# Antibody substitutions around a glutamine loop in a helix-turn-helix protein

A glutamine stood at the centre of this binding site, in a loop between helices, with residues from both antibody chains gathered around it. The target was a helix-turn-helix protein from Bacillota, possibly a single domain of it, and the binder was an antibody Fv.

Target sequence: MSVDYAAIGQRIKGRRREQKRTQEWLAEQLQVSVGYISQIERGVTKVNLDTLSEIGASLGCDLGELVTGVAASSPLYLDREVAQTLQKMNARQKSMLMEMADLILNY

Starting Fv: VH: QVQLVQSGAEVKKPGASVKVSCKASGYNVTQYFLHWVRQAPGQGLEWMGRIEFVPDEAKYAPRLQDRVTMTRDTSTSTVYMELSSLRSEDTAVYYCARLSNIDKESYWGQGTTVTVSS VL: DVVMTQSPLSLPVTLGQPASISCKSSQSLVDVSGDNALHWFQQRPGQSPRRLIYKGSIRDSGVPDRFSGSGSGTDFTLKISRVEAEDVGVYYCMQLFQRPYTFGQGTRLEIK

Co-folded model of the target and the binder:
């Protein structure tokens, strides 16, 4: 099991910068340190799904947009099937999937 | 378990300074702000400021910024709040708190009573 | 500074009856993402404050479901569906929309 936290971090950084928001602003939305936001954006810490959900809410991002394709160790055949399944899901279904993914990652 | 443990009660004269400590344990202290909040006897709550360990940076309430300094020692997971030029209206219980939005948990220290009297 | 105004300031309630506390801000607490930067706290006699609600409506862990928060923008409400003896204390709203962060004056809930 290998999650590309650098990719997650870069997507967060990208969406934050598109909205012209500072790391300090995002830290204040979550009431976490600016240093922690920096670590998440650089991918040097393993951000959990609850934190990602709050970041997504603050940035107006779909959680699936932040995590799509980040299981870089997966076989290619699973990547296609996962993408097709995600395309069929609404936002609530994707949210439930990410809760289950967190359970898998912490198993 | 997360704990915030503050230093003991202080009695000071007007014009002196007080330094209150708050030792954090049970979590990665570099990931959260710690807030300082005070409460004068029989009164409501007043936010004084907040600090983070990395970077070592604090933001203060403008009413107090000329008299308050917040510092930290990452090696002991301790933050400090120092209030100078004490006045009788600084008599209060001083709290440190962790108030994050990334989980459904918040934590407060037990409070430190500071009494300023001549 | 954002001014937070609570009403009532004193709230005597009969056990088992509902209670409602209003908190109004001098400006909107909704950010561009739609979140309300508003917490509710309870302070029981002789104790440190305890957060009940964050973001206007989300209950902290271990907070009984008889507590609920609602409202948006400038008007927020904390409701207790059935007041119990352990609910005695002072309730504060707090905005974290912009520094300096500010509290309401507090609402003292008492059993009559």
């Amino acid at each position: 099991m290998s999650v590309d936290y650098a990719a997650i971090g870069q997507r967060i950084k990208g969406r934050r910068r598109e909205q012209k928001r500072t790391q300090e602003w995002l830290a204040e939305q979550l009431q976490v340190s600016v240093g922690y936001i920096s670590q998440i954006e650089r991918g040097v810490t393993k951000v959990n799904l609850d934190t990602l959900s709050e970041i997504g809410a603050s940035l107006g991002c779909d959680l699936g947009e932040l995590v799509t394709g980040v299981a870089a160790s997966s076989p290619l055949y699973l990547d296609r099937e996962v993408a097709q399944t995600l395309q069929k899901m609404n936002a609530r279904q994707k949210s439930m999937l990410m809760e289950m993914a967190d359970l898998i990652l912490n198993y | 378990q997360v704990q915030l443990v503050q230093s003991g009660a202080e009695v000071k004269k007007p014009g002196a300074s007080v330094k209150v400590s708050c030792k954090a344990s049970g979590y990665n202290v570099t990931q959260y702000f710690l807030h300082w909040v005070r409460q004068a006897p029989g009164q409501g709550l007043e936010w004084m400021g907040r600090i983070e360990f990395v970077p070592d940076e604090a933001k203060y309430a403008p009413r107090l910024q000329d008299r308050v300094t917040m510092t930290r020692d990452t090696s002991t997971s301790t933050v400090y709040m120092e209030l100078s030029s004490l006045r009788s209206e600084d008599t209060a219980v001083y709290y440190c708190a962790r108030l994050s939005n990334i989980d459904k948990e918040s934590y407060w220290g037990q409070g430190t009573t500071v009494t300023v009297s001549s | 500074d954002v001014v937070m105004t609570q009403s009532p300031l004193s709230l005597p309630v009969t056990l088992g009856q509902p209670a409602s506390i209003s908190c109004k801000s001098s400006q909107s607490l909704v950010d561009v993402s739609g979140d309300n930067a508003l917490h509710w706290f309870q302070q029981r006699p002789g104790q440190s404050p305890r957060r009940l609600i964050y973001k206007g409506s989300i209950r902290d862990s271990g907070v009984p479901d008889r507590f609920s928060g609602s409202g948006s923008g400038t008007d927020f409400t904390l409701k207790i569906s059935r007041v119990e003896a352990e609910d005695v204390g002072v309730y504060y709203c707090m905005q974290l929309f912009q520094r300096p962060y500010t509290f309401g004056q507090g609402t003292r809930l008492e059993i009559k």

All structures and outcomes here were computed predictions, not measurements. H: and L: mark the antibody's heavy and light chains, numbered sequentially, while unprefixed residues, including that central Gln31, belong to the target. Each round was built on and compared with the parent, the best design up to that point.

## Round 1: H:Gln31Arg and H:Phe33Leu

In CDR-H1, H:Gln31 made a backbone hydrogen bond with Ser33 and leaned on Tyr36, while H:Phe33 covered Ala27, Glu28 and Gln31 through Ser33. The pair gave a predicted gain and became the parent.

Arginine kept the glutamine's contacts and added a hydrogen bond to Thr45. Leucine touched only Gln31 and Val32, and H:Arg50 lost its salt bridges to Glu24 and Glu28. Arginine's longer reach may have outweighed these losses, though it was never tested alone.

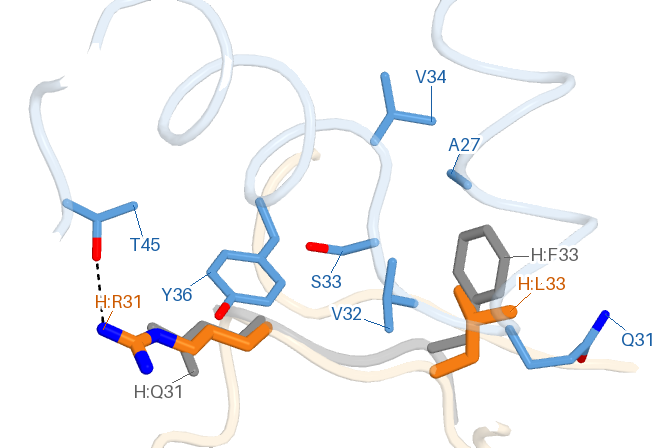
H:Gln31Arg and H:Phe33Leu near Gln31, Val32, Tyr36 and Thr45, with old side chains gray, new ones orange and target residues blue. Each close-up shows one of several predicted models, with close polar atoms joined by dashes; the text goes by what most predictions agree on, which may be fewer bonds.

## Round 2: H:Leu33Gln and H:His35Leu

H:Leu33 rested against Gln31 and Val32, and nearby H:His35 hydrogen-bonded to Gln31. A predicted loss followed.

The new glutamine bonded to the Val32 backbone, but neither replacement held Gln31 closely. Loosening that residue at both positions at once plausibly caused the decline.

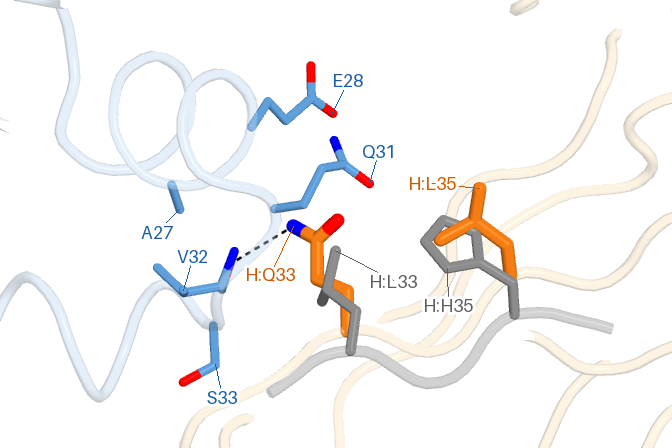
H:Leu33Gln and H:His35Leu beside Gln31 and Val32.

## Round 3: H:His35Thr and H:Glu52Arg

H:His35 bonded to Gln31, while H:Glu52 in CDR-H2 touched Ser33 and hydrogen-bonded to the Val34 backbone. The result was a predicted loss.

Threonine scarcely reached Gln31. Arginine formed a salt bridge with Glu24 but gave up the Val34 bond, probably because its side chain cannot accept a hydrogen bond from a backbone amide.

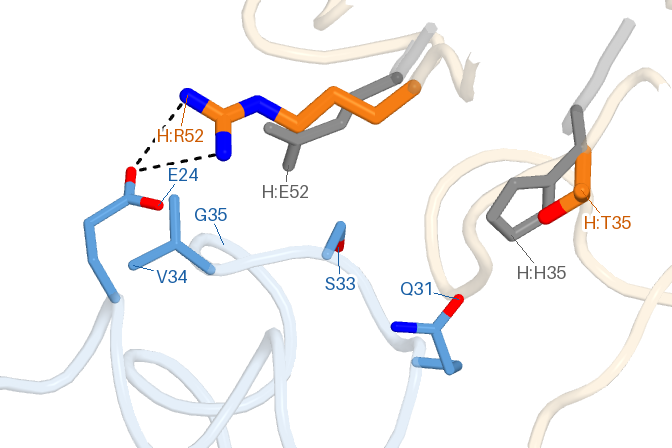
H:His35Thr and H:Glu52Arg with Glu24, Gln31 and Val34.

## Round 4: H:Tyr32Arg and L:Tyr101Glu

H:Tyr32 in CDR-H1 only brushed Val32 and Ser33, whereas L:Tyr101 in CDR-L3 hydrogen-bonded to Glu28 and Gln31. The predicted loss was large.

The complex could not be modelled confidently, leaving the new contacts unknown. Replacing a hydroxyl beside Glu28 with a negative charge was a likely cause, but the arginine may have contributed.

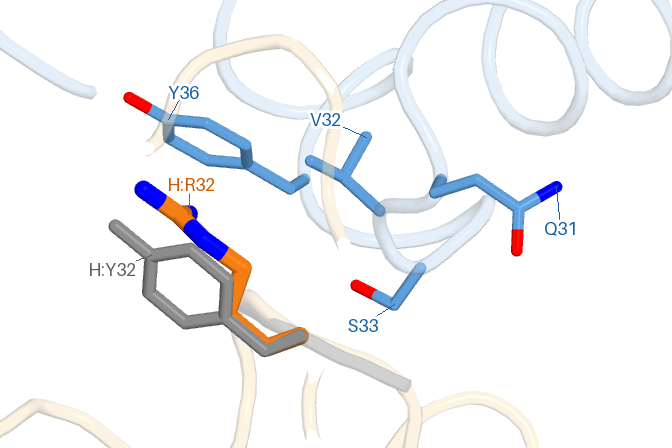
H:Tyr32Arg near Val32, Ser33 and Tyr36.

## Round 5: H:Ile102Val and L:Ser33Asn

H:Ile102 in CDR-H3 lay against Leu30, Val32 and Thr51, and L:Ser33 in CDR-L1 touched Ser58. The prediction was essentially unchanged, so the parent stayed.

Valine kept the same partners, suggesting that a smaller hydrophobic group sufficed. Asparagine added hydrogen bonds to Gln19 and the Ser58 backbone without evident benefit.

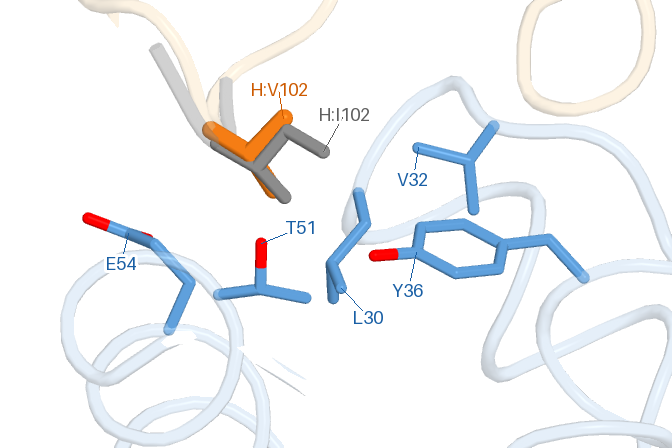
H:Ile102Val among Leu30, Val32 and Thr51.

## Round 6: H:Leu99Phe and L:Asp31Leu

H:Leu99 in CDR-H3 grazed Gln31, and L:Asp31 in CDR-L1 grazed Gln29. Together the substitutions produced a predicted gain, and both were carried forward.

Neither new side chain made close contact, so direct interactions did not explain the result. Elsewhere, H:Pro55 met Val34, H:Arg31 added a backbone bond to Ser33, L:Ser33 shifted to Ala57, and H:His35 lost its Gln31 bond. The Fv may have settled differently on the target.

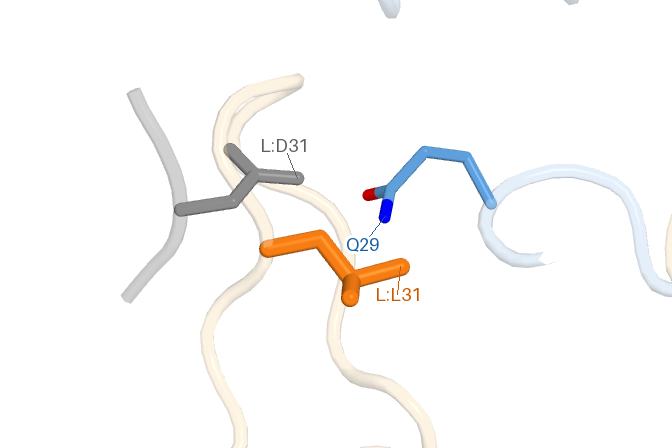
L:Asp31Leu beside Gln29.

## Round 7: L:Ser33Asn and L:Leu96Thr

L:Ser33 sat against Ala57, and L:Leu96 in CDR-L3 flanked Gln31. This variant showed a predicted loss.

Asparagine bonded to the Ala57 backbone, but threonine hardly reached Gln31, and the backbone bond between H:Val54 and Gly35 disappeared. A looser fit at the centre may have cost more than the edge contact returned.

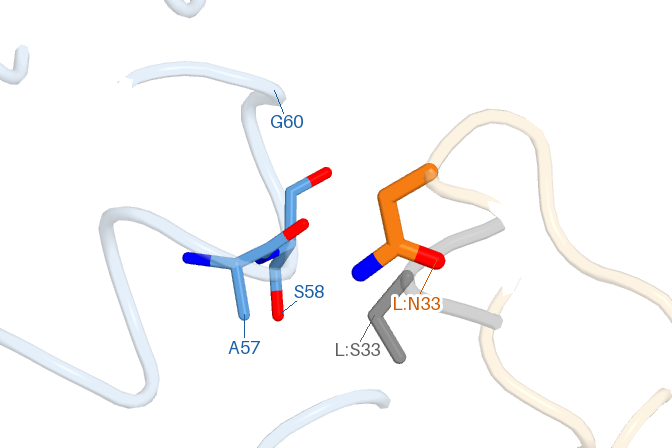
L:Ser33Asn near Ala57 and Ser58.

## Round 8: H:Leu33Ile and H:Ser100Ile

H:Leu33 contacted Gln31 and Val32, and H:Ser100 in CDR-H3 also bordered Gln31. The substitutions brought a predicted loss.

Both isoleucines touched Gln31, with H:Ile33 exchanging Val32 for Ser33. Branching close to the backbone may have suited these positions poorly, although the contacts changed little.

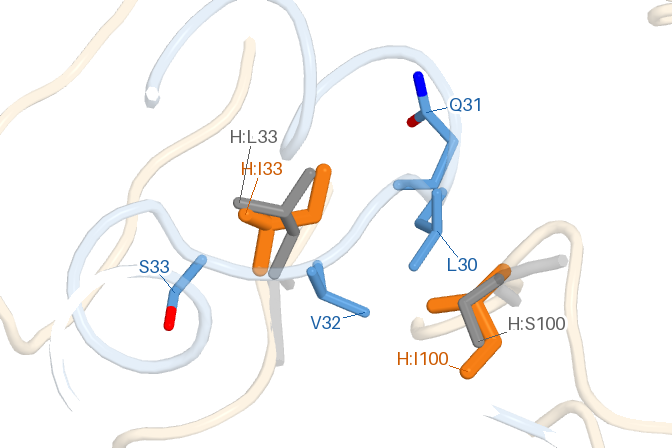
H:Leu33Ile and H:Ser100Ile around Gln31, Val32 and Ser33.

## Round 9: H:Phe99Ser and L:Leu96Asp

H:Phe99 skimmed Gln31, while L:Leu96 lay firmly against it. The outcome was about even, and neither substitution was kept.

Serine remained peripheral, aspartate still contacted Gln31, and H:Arg50 regained a salt bridge to Glu28. Apparently neither position strictly required a hydrophobic side chain.

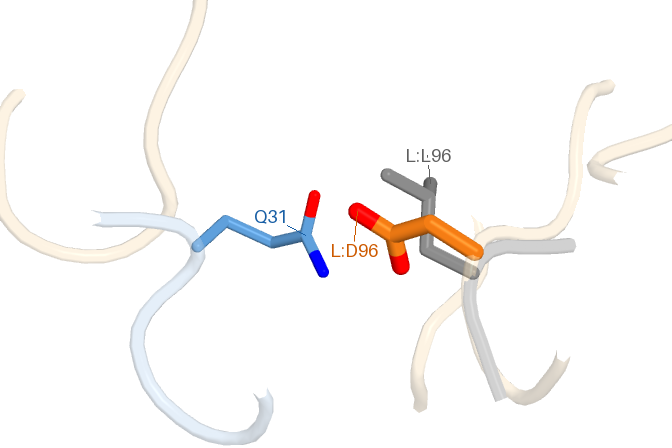
L:Leu96Asp next to Gln31.

## Round 10: H:Leu33Tyr and L:Ser33Asn

H:Leu33 touched Gln31 and Val32, and L:Ser33 touched Ala57. Replacing them led to a predicted loss.

Tyrosine added hydrogen bonds to Glu28 and the Val32 backbone, and asparagine reached Ser58, so the contacts offered no clear explanation. Burying polar groups can cost more in lost hydration than their new bonds repay.

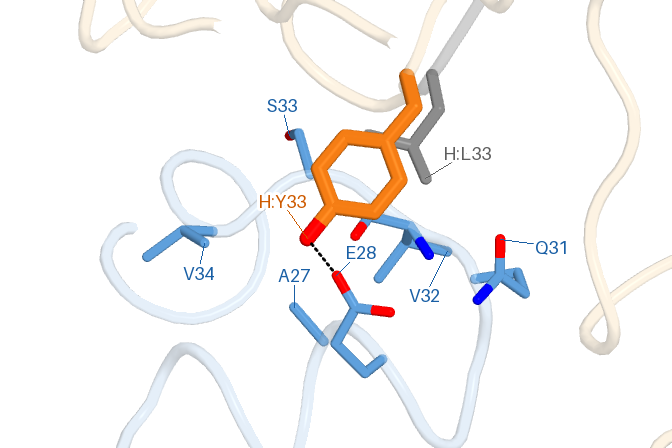
H:Leu33Tyr with Glu28, Gln31 and Val32.

## Round 11: H:Glu52Asp and H:Asn101Leu

H:Glu52 bonded to the Val34 backbone, and H:Asn101 in CDR-H3 bonded to the backbones of Gln29 and Leu30. With no appreciable predicted change, the parent was retained.

Aspartate preserved the Val34 bond and added one to Ser33. Leucine lost the Gln29 bond but kept the main-chain pairing with Leu30, which was perhaps the more important interaction.

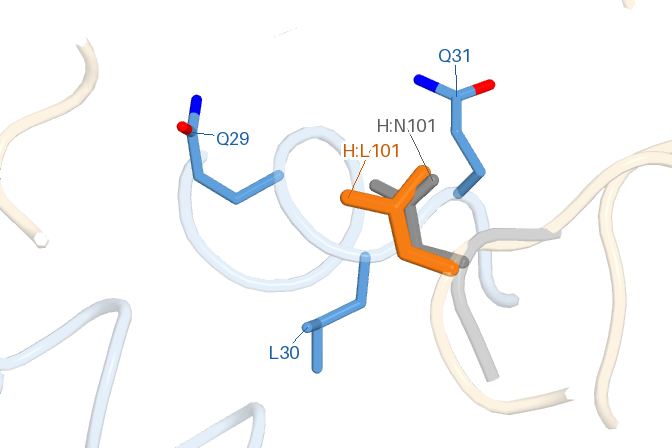
H:Asn101Leu alongside Gln29, Leu30 and Gln31.

## Round 12: H:Ser100Lys and L:Asp35Asn

H:Ser100 bordered Gln31, while L:Asp35 in CDR-L1 held a negative charge close to Glu54. The pair came out as a predicted loss.

Asparagine replaced the repulsion with a hydrogen bond, and lysine still touched Gln31. Because the asparagine's chemistry looked favorable, lysine's bulk or charge was the likelier problem.

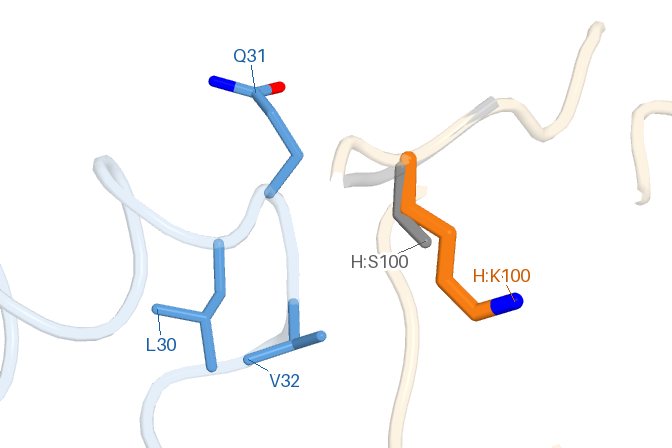
H:Ser100Lys near Leu30, Gln31 and Val32.

## Round 13: H:Asn28Asp and L:Asp35Asn

H:Asn28 in CDR-H1 had no consistent target contact, and L:Asp35 faced the similarly charged Glu54. A predicted gain made this variant the new parent.

H:Asp28 made no lasting contact either, while L:Asn35 hydrogen-bonded to Glu54. Relief of repulsion was the simplest explanation, though an indirect effect of H:Asp28 remained possible. The comparison also cast more suspicion on round 12's lysine.

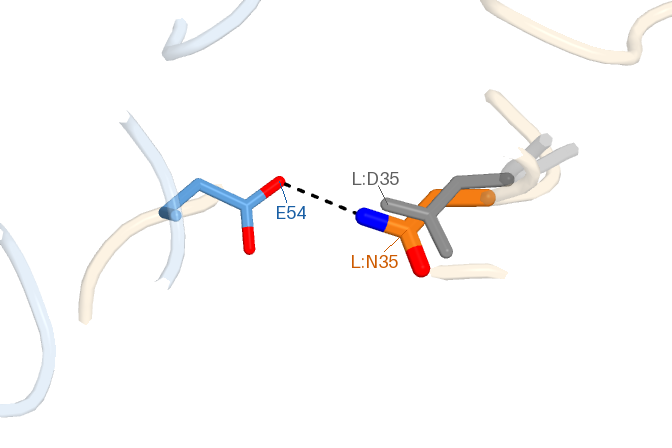
L:Asp35Asn beside Glu54.

## Round 14: H:Glu52Asp and L:Leu96Asn

H:Glu52 engaged Ser33 and the Val34 backbone, and L:Leu96 flanked Gln31. This combination registered a predicted loss.

Aspartate kept the glutamate's contacts, but asparagine only brushed Glu28 and Gln31. Since H:Asp52 had been tolerated in round 11, weaker contact from L:Asn96 seemed the more probable cause.

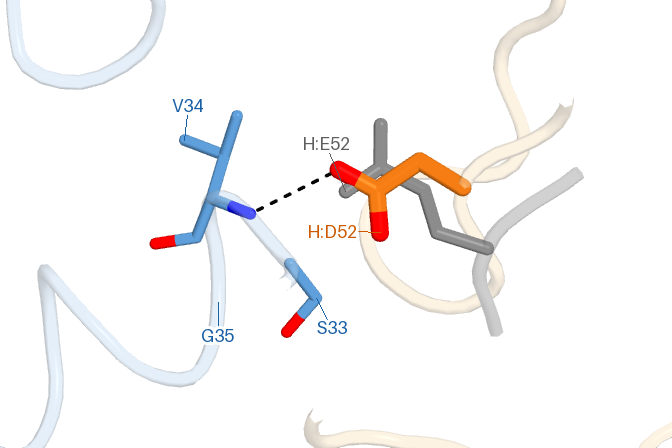
H:Glu52Asp with Ser33, Val34 and Gly35.

## Round 15: H:Leu33Phe and L:Val32Pro

H:Leu33 met Gln31 and Val32, and L:Val32 in CDR-L1 rested on Trp25. The prediction stayed roughly level, leaving the parent in place.

Proline kept the Trp25 contact, phenylalanine recovered its broad footprint, and the H:Arg50 salt bridges returned. Leucine and phenylalanine thus seemed comparable, consistent with arginine having driven round 1.

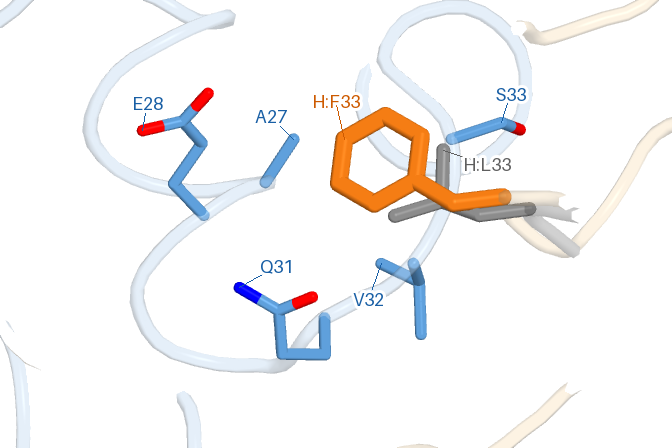
H:Leu33Phe near Ala27, Glu28, Gln31 and Val32.

## Round 16: H:Glu52Thr and L:Ser33Ile

H:Glu52 hydrogen-bonded to the Val34 backbone, and L:Ser33 lay against Ala57. The exchange ended in a predicted loss.

Threonine touched Ser33 but lacked the Val34 bond, and the neighboring bond between H:Val54 and Gly35 also vanished. Isoleucine found no stable partner. Either substitution could have been responsible.

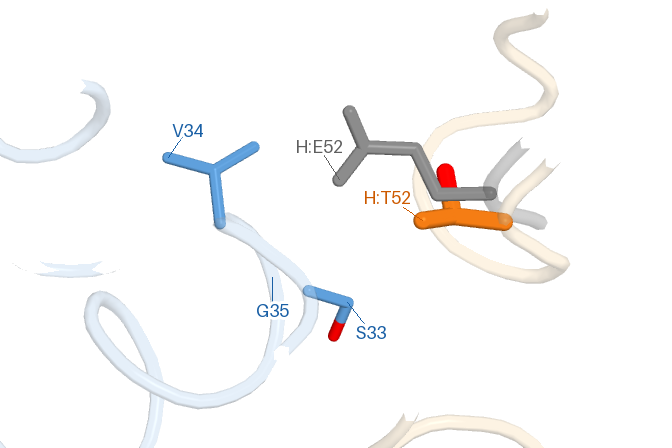
H:Glu52Thr beside Ser33, Val34 and Gly35.

## Round 17: H:Leu33Val and L:Leu96Tyr

Both leucines contacted Gln31, with H:Leu33 also reaching Val32. Relative to the parent, the variant was a predicted loss.

Tyrosine maintained contact with Gln31, but valine only skimmed the loop, suggesting that it was too short for this position.

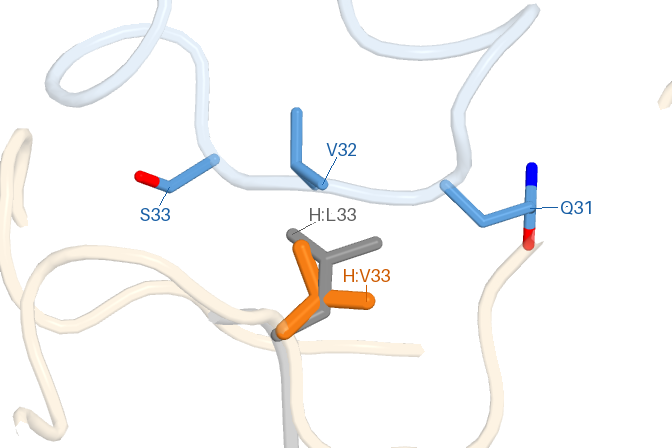
H:Leu33Val near Gln31, Val32 and Ser33.

## What the target wanted

The best design was the round 13 variant, a large predicted gain over the start, with a confidently modelled interface. It carried H:Asn28Asp, H:Gln31Arg, H:Phe33Leu, H:Leu99Phe, L:Asp31Leu and L:Asp35Asn.

Final Fv: VH: QVQLVQSGAEVKKPGASVKVSCKASGYDVTRYLLHWVRQAPGQGLEWMGRIEFVPDEAKYAPRLQDRVTMTRDTSTSTVYMELSSLRSEDTAVYYCARFSNIDKESYWGQGTTVTVSS VL: DVVMTQSPLSLPVTLGQPASISCKSSQSLVLVSGNNALHWFQQRPGQSPRRLIYKGSIRDSGVPDRFSGSGSGTDFTLKISRVEAEDVGVYYCMQLFQRPYTFGQGTRLEIK

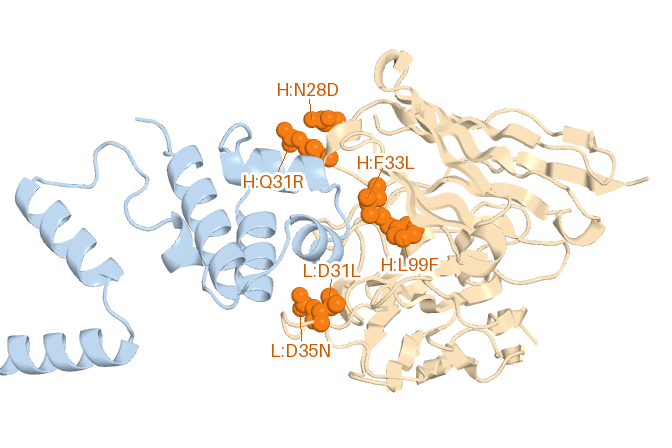
The final complex, with the target pale blue, the binder pale orange and side chains that differ from the start as orange spheres.

The predictions favored enclosing Gln31 with leucine or phenylalanine at H:33, a small serine at H:100, a side chain that stayed in contact at L:96, and a tyrosine at L:101 that also bonded to Glu28. Around this centre, they favored main-chain hydrogen bonds to Leu30, Ser33 and Gly35, a carboxylate at H:52 for the Val34 backbone, arginine at H:31 reaching Thr45, and an aliphatic residue at H:102. The target's glutamates were best met by positive or neutral polar partners: H:Lys59 for Glu24, L:Arg99 for Glu28, and L:Lys55 and L:Asn35 for Glu54.

The predictions disfavored acids facing Glu28 or Glu54, bulk at H:100, polar or beta-branched residues at H:33, and loss of the Val34 bond. Because the substitutions came in pairs, these preferences for individual positions remained inferences.